# Reshaping a nanobody against a YciI-like protein

The target was a YciI-like protein from Salegentibacter.

Target sequence: MNYFILKYSLIPTYMEERGKYRDEHLKLAKDYAERGLLVIGGALADPADEAILVFKTESEKEVAEFARKDPYVQNGLIAKTEIRKWNVVIGNCFEG

Starting nanobody, numbered sequentially like the target: EVQLVESGGGLVQAGGSLRLSCVASGITIGNHLMAWYRQPPGNERDWVATILRDEVDYADSVKGRFTVSRDNAKNTLYLQMNSLEPEDTATYYCWDFRNNIWGQGTLVTVSS

Structure prediction before any mutation:
């Protein structure tokens, strides 16, 4: 198992437009969380111009599949999508 | 100007092969997430394959027949299509998730 970061750059009108897709987006996110794949996720604040989702998965395939299926991505709310492996060293939220 | 341009489509008999190209300009395709989609006549776009770095994932309907590769020196994404079937008839599109850009598509017609 490895840690990966999915980073979204949000379009300027994200907060106004997300309502149509939010239920489907959260359903996808909750499914991945219940399967132990999505560890934590959310949008940055002040401004809400990026979202960070942390995955614990075998490979980037599960993260790429999440992004492909994400209604936010499919409907143009995401200006840029990046997926990077994250070498986790320190924290009190995992069993080292 | 940022563009993705697909080419290599055409008419081919069932059992045949084609190689599609998606050439990027104004951006570098790099190692980031890209995909091939197709739109059969009168239908919605269907996912075909996704590539992230060296890893490729395929829709079940094309697995074993289609191969995706990437040539960064030519800034080009490829779709090698073998053992083509009439059901593969569609306009094929590439999508750059990194920059949220679609190509204009290239038509593939597979005759019986």
């Amino acid at each position: 198992m490895n840690y990966f970061i999915l980073k979204y750059s949000l379009i300027p009108t994200y907060m106004e437009e997300r309502g149509k897709y939010r239920d489907e987006h959260l359903k996808l996110a909750k499914d991945y969380a219940e399967r132990g794949l999505l560890v934590i996720g959310g949008a940055l604040a002040d401004p809400a111009d990026e979202a960070i989702l942390v995955f614990k998965t075998e490979s980037e395939k599960e993260v790429a599949e999440f992004a492909r299926k994400d209604p936010y991505v499919q409907n143009g709310l995401i200006a840029k999508t990046e997926i990077r492996k994250w070498n986790v060293v320190i924290g009190n939220c995992f069993e080292g | 100007e940022v563009q993705l341009v697909e080419s290599g489509g055409g008419l081919v008999q069932a059992g045949g092969s084609l190689r599609l190209s998606c050439v990027a300009s104004g951006i570098t395709i790099g190692n980031h997430l890209m995909a091939w989609y197709r739109q059969p006549p009168g239908n919605e776009r269907d996912w075909v394959a996704t590539i992230l770095r060296d890893e490729v994932d395929y829709a079940d309907s094309v697995k074993g027949r289609f191969t995706v590769s990437r040539d960064n020196a030519k800034n080009t994404l490829y779709l090698q299509m073998n053992s083509l079937e009439p059901e593969d008839t569609a306009t094929y599109y590439c999508w750059d998730f990194r920059n949220n850009i679609w190509g204009q598509g290239t038509l593939v017609t597979v005759s019986s």

Every structure and binding outcome here was computed, and none was measured in the lab.

## R53->N + E55->H + F97->E

This mutant was predicted to be strongly deleterious, and the starting design remained the running best. In CDR2, R53 had formed a salt bridge with target E60 and a hydrogen bond to the backbone of target I83, while E55 only grazed the surface. In CDR3, F97 had rested against target R68 and V73. The mutant could not be placed reliably, but losing a salt bridge while putting a charge into a greasy contact was plausibly costly.

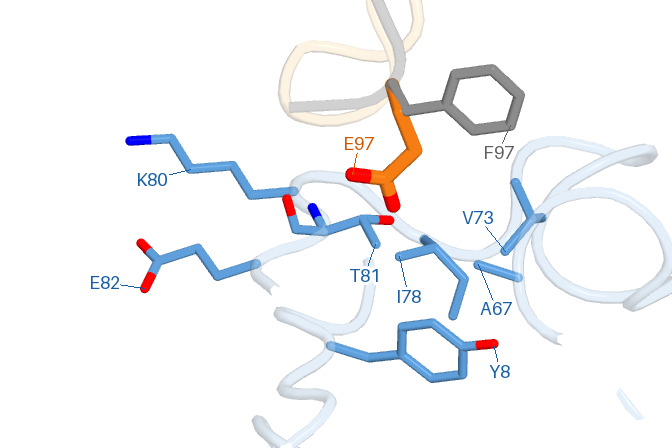
F97->E laid onto the earlier design's pose near target V73, I78 and T81, with the old side chain gray, the new one orange and target residues blue. In every panel, a dashed line is a polar contact in that particular model; the text follows the consensus of the predictions, so the two can differ.

## L52->I + V56->E + R98->T

Together these substitutions were predicted to be beneficial, and they became the running best. In CDR3, T98 gave up arginine's salt bridge with target E82 but kept the backbone pairing with target T81. It also leaned on target K80 and added a hydrogen bond to the T81 backbone, as suits a small hydroxyl-bearing residue beside a strand.

In CDR2, I52 kept leucine's contacts with target E60 and I83, and position 56 stayed peripheral. Nearby, binder E55 gained a hydrogen bond to the E60 backbone, and binder R53 no longer sat near the like-charged target R84. No substitution could be credited alone.

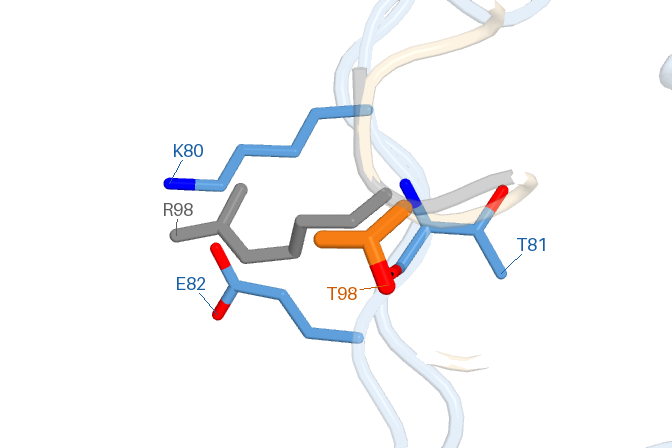
R98->T beside target K80, T81 and E82.

## L33->W + E56->D + N99->G

The prediction was strongly deleterious, with no trustworthy pose. L33 in CDR1 had touched A64 on the target's helix, whereas binder E56 and N99 made only glancing contact. Tryptophan may have been too large for the space, though glycine could also have loosened CDR3.

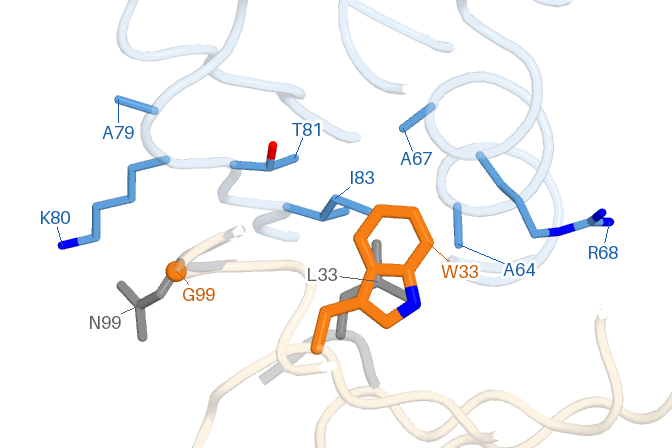
L33->W and N99->G, with target A64, A79, K80 and I83 among the residues drawn.

## I52->V + N100->V

This pair was predicted to be deleterious. The shorter V52 still touched target E60 but no longer reached target I83. In CDR3, V100 traded asparagine's hydrogen bond to the backbone of target I78 for contact with target A79. Binder T98 also lost its extra hydrogen bond to target T81. These losses apparently outweighed new hydrogen bonds from binder E55 and F97.

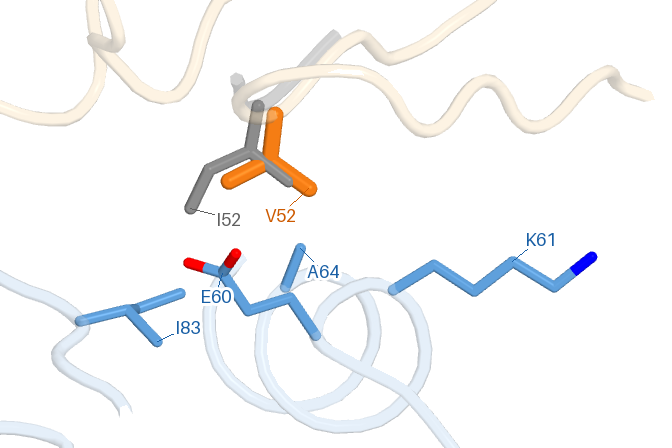
I52->V among target E60, K61, A64 and I83.

## E56->Q

Removing this CDR2 charge was predicted to be neutral, so E56 stayed. Both side chains merely brushed target K61, suggesting that the charge contributed little.

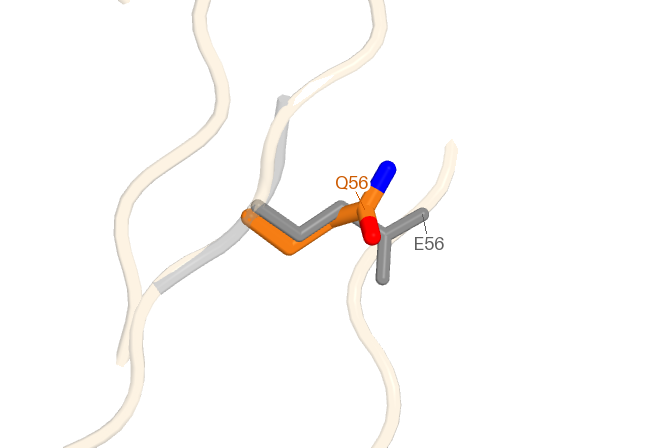
E56->Q, with no target residue close enough to be drawn.

## L33->I + N99->D

The two changes were predicted to be beneficial and joined the running best. Isoleucine shifted the CDR1 contact from target A64 to target I83, a larger hydrophobic partner on a strand. Binder F97 also gained contact with target A67 and T81. Like the asparagine before it, D99 only skimmed target A79 and K80, although its charge may have complemented the lysine. Either substitution could have supplied the gain.

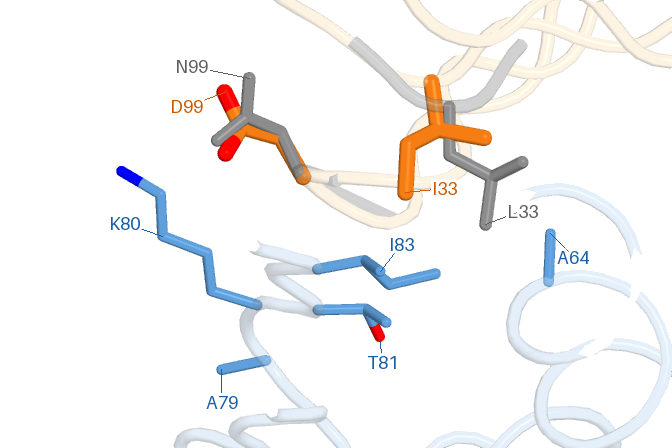
L33->I and N99->D with target A64, A79, K80, T81 and I83.

## H32->R + T98->W + D99->E

This combination was predicted to be strongly deleterious. Position 32 in CDR1 had no lasting target contact before or after. E99 formed a salt bridge with target K80, while W98 kept the backbone pairing with target T81 but lost threonine's contact with K80. Binder I33 and I52 both lost touch with target I83, suggesting that the bulky indole had shifted the nanobody off that hydrophobic patch.

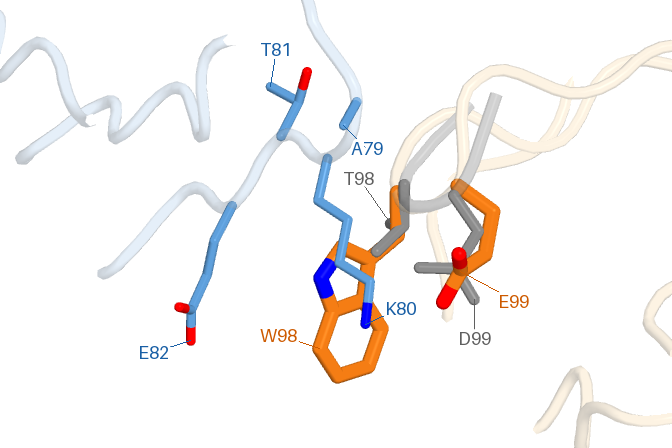
T98->W and D99->E beside target A79, K80, T81 and E82.

## E55->W

On its own, this CDR2 substitution was predicted to be deleterious. E55 had hydrogen-bonded to the backbone of target E60 and K61, whereas tryptophan simply lay against target S59. Those backbone groups sit at the start of a helix, where exposed amides welcome a carboxylate. That probably made glutamate worthwhile despite the nearby negative charge of E60.

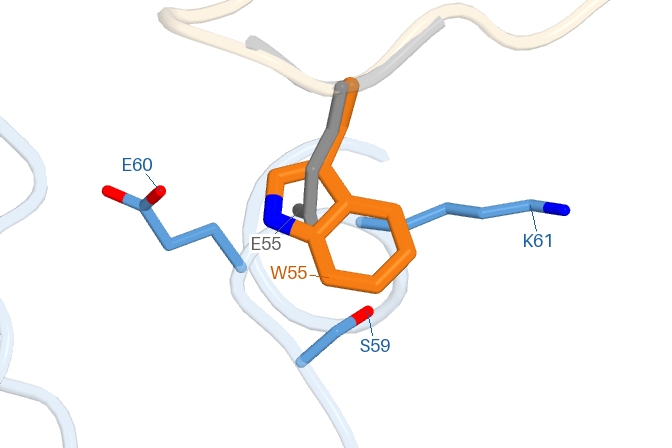
E55->W near target S59, E60 and K61.

## D57->N

A neutral result was predicted here, and D57 was retained. The CDR2 aspartate had rested against target K61, while asparagine only grazed K61 and target E65. Gains elsewhere, including a salt bridge from binder D99 to target K80, brought no net advantage.

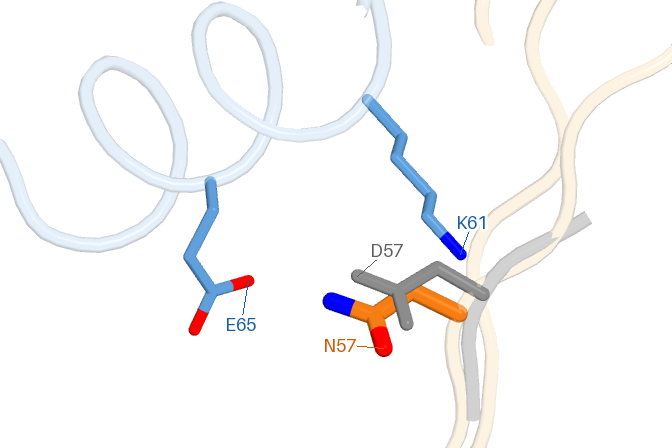
D57->N near target K61 and E65.

## E55->Y + F97->V + T98->A

These three substitutions were predicted to be deleterious. Y55 lay along target S59, E60 and K61 without glutamate's backbone hydrogen bonds. V97 made only faint contact where phenylalanine had met target A67, R68 and T81. A98 kept the backbone pairing but lost target K80. A new hydrogen bond from framework Y37 to target R68, and added packing by binder I52 and W95, evidently did not compensate.

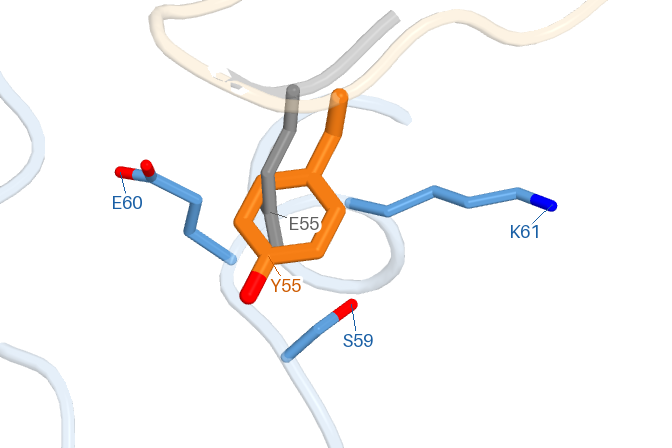
E55->Y beside target S59, E60 and K61.

## N100->G

Glycine at this CDR3 position was predicted to be deleterious. N100 had only brushed target G76, I78 and A79, and glycine still brushed A79. Such light contacts did not explain the result, though a more flexible loop might.

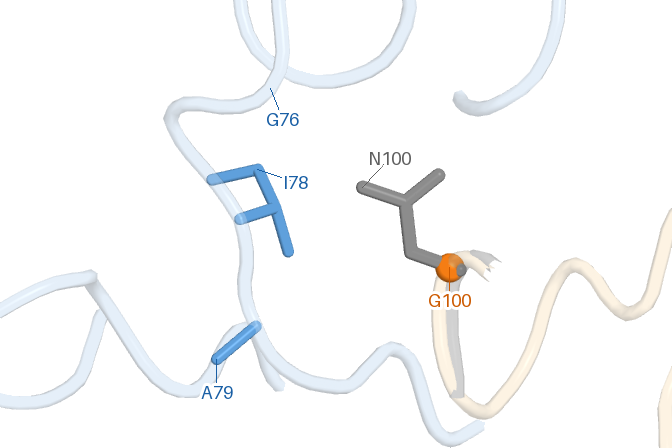
N100->G near target G76, I78 and A79.

## I52->Q + D99->P

This mutant was predicted to be strongly deleterious and yielded no dependable pose. Glutamine put a polar group where I52 had nestled against target E60 and I83. Proline replaced the lightly engaged D99 and constrained the backbone right beside binder T98, which paired with the target's strand. Either could have disrupted the interface.

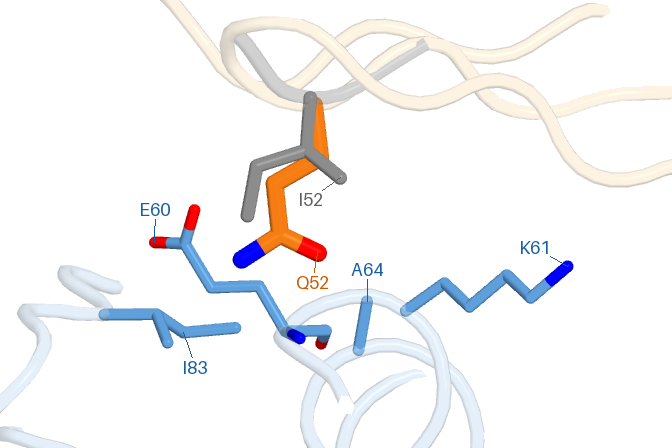
I52->Q laid onto the earlier design's pose among target E60, K61, A64 and I83.

## T98->W + D99->N

The pair came out as strongly deleterious in the prediction. W98 lay against target E82, having lost both the K80 contact and the backbone pairing with T81. N99 hydrogen-bonded to target K80. Since asparagine had been tolerated there in earlier designs, tryptophan was the likelier cause.

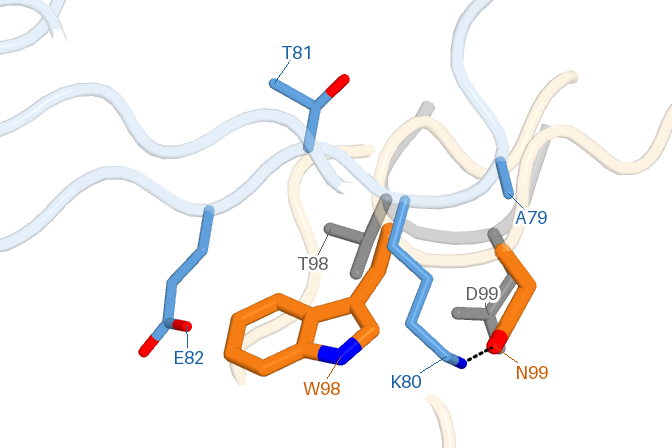
T98->W and D99->N beside target A79, K80, T81 and E82.

## E55->L + D57->E + F97->Y

Together, these were predicted to be strongly deleterious. L55 touched target K61 but could not replace glutamate's hydrogen bonds. E57 lost aspartate's contact with K61 and brought its charge near target E65. Y97 kept target R68 but lost A67 and T81, and binder R53 again approached target R84. Lost bonds and like-charge repulsion may both have contributed.

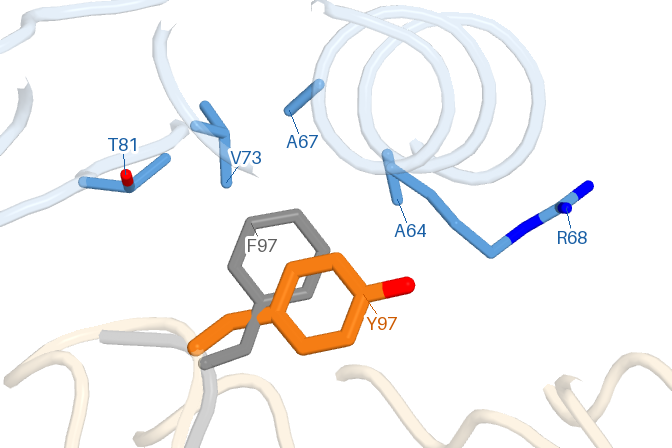
F97->Y among target A64, A67, R68, V73 and T81.

## F97->I

This single substitution was predicted to be beneficial and entered the running best. I97 itself touched less, keeping target R68 while giving up A67 and T81. However, framework Y37 gained a hydrogen bond to R68, and binder I52 extended its packing to target K61 and A64. A smaller hydrophobic side chain may have let the nanobody settle closer to the helix. The earlier V97 mutant had shown similar gains, possibly masked by its other substitutions.

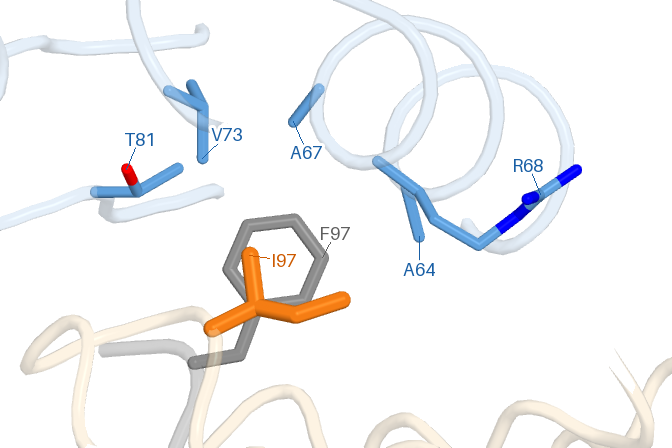
F97->I among target A64, A67, R68, V73 and T81.

## I33->K + E55->Q + E56->P

A strongly deleterious effect was predicted, and no reliable pose emerged. Lysine put a charge where I33 had met target I83, glutamine removed E55's charge from the start of the target's helix, and proline constrained CDR2 at the peripheral position 56. Their separate effects could not be untangled.

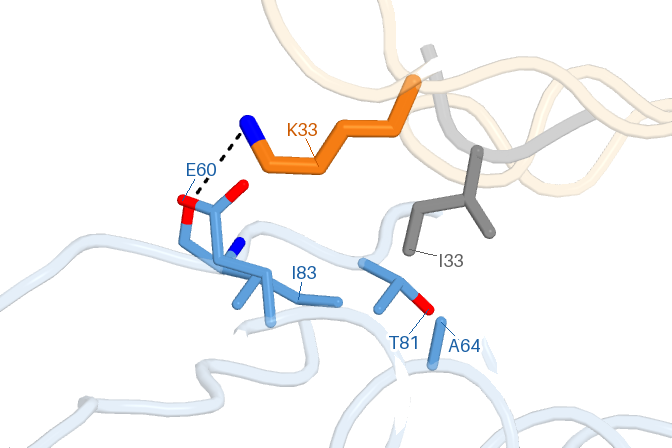
I33->K near target E60, A64, T81 and I83.

## I33->L + T98->W

These substitutions were predicted to be strongly deleterious. L33 moved back from target I83 to A64. W98 kept the backbone pairing and spread across target T81, E82 and I83, but lost threonine's K80 contact and extra hydrogen bond. Binder I52 also lost target K61. Tryptophan at 98 was never tested alone, but every mutant carrying it fared much worse, suggesting that it fitted poorly.

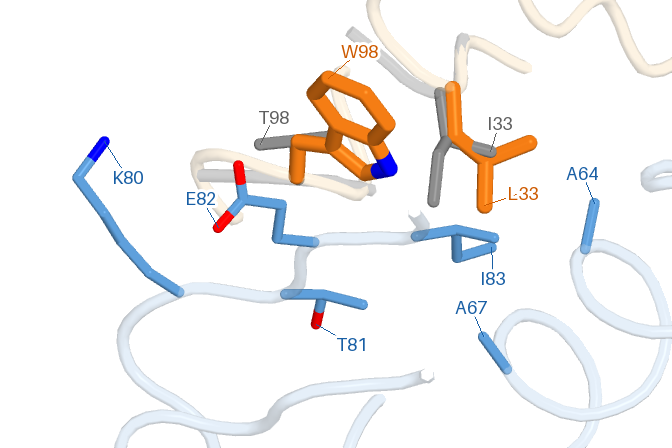
T98->W and I33->L with target A64, K80, T81, E82 and I83.

## The overall best design

The best design carried L33->I + L52->I + V56->E + F97->I + R98->T + N99->D. It was predicted to be far better than the start, with a confidently modelled interface.

Final sequence: EVQLVESGGGLVQAGGSLRLSCVASGITIGNHIMAWYRQPPGNERDWVATIIRDEEDYADSVKGRFTVSRDNAKNTLYLQMNSLEPEDTATYYCWDITDNIWGQGTLVTVSS

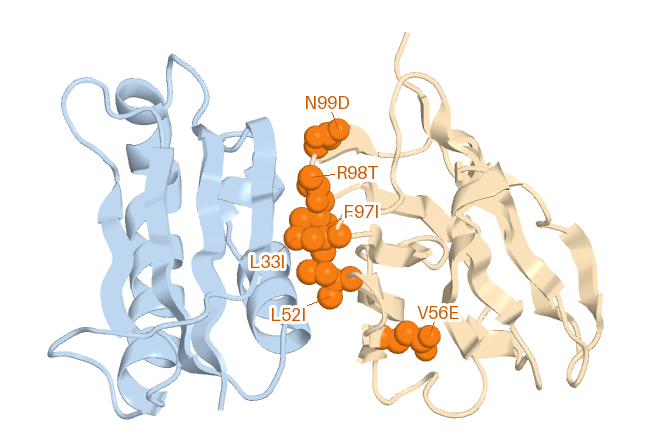
The whole final complex, with the target pale blue, the binder pale orange and side chains that differ from the start shown as orange spheres.

## What this target wants

The predictions favored medium-sized hydrophobic side chains against the target's helix and neighboring strand. Binder I33 and I52 shared target I83, with I52 also reaching the helix. I97 joined framework Y37 and W47 around target R68, while binder W95 covered target V73 and Q74.

Polar contacts framed this core. Binder R53 paired with target E60, E55 accepted hydrogen bonds at the start of the helix, T98 bonded to the backbone of target T81, and D99 formed a salt bridge with target K80. Binder positions 56 and 57 tolerated an amide in place of an acid.

The clearest things to avoid were tryptophan at binder position 55 and glycine at 100, each predicted to be deleterious alone. Combined mutants also argued, less directly, against tryptophan at 98, bulk or charge at 33, a shorter or polar residue at 52, and proline at 56 or 99.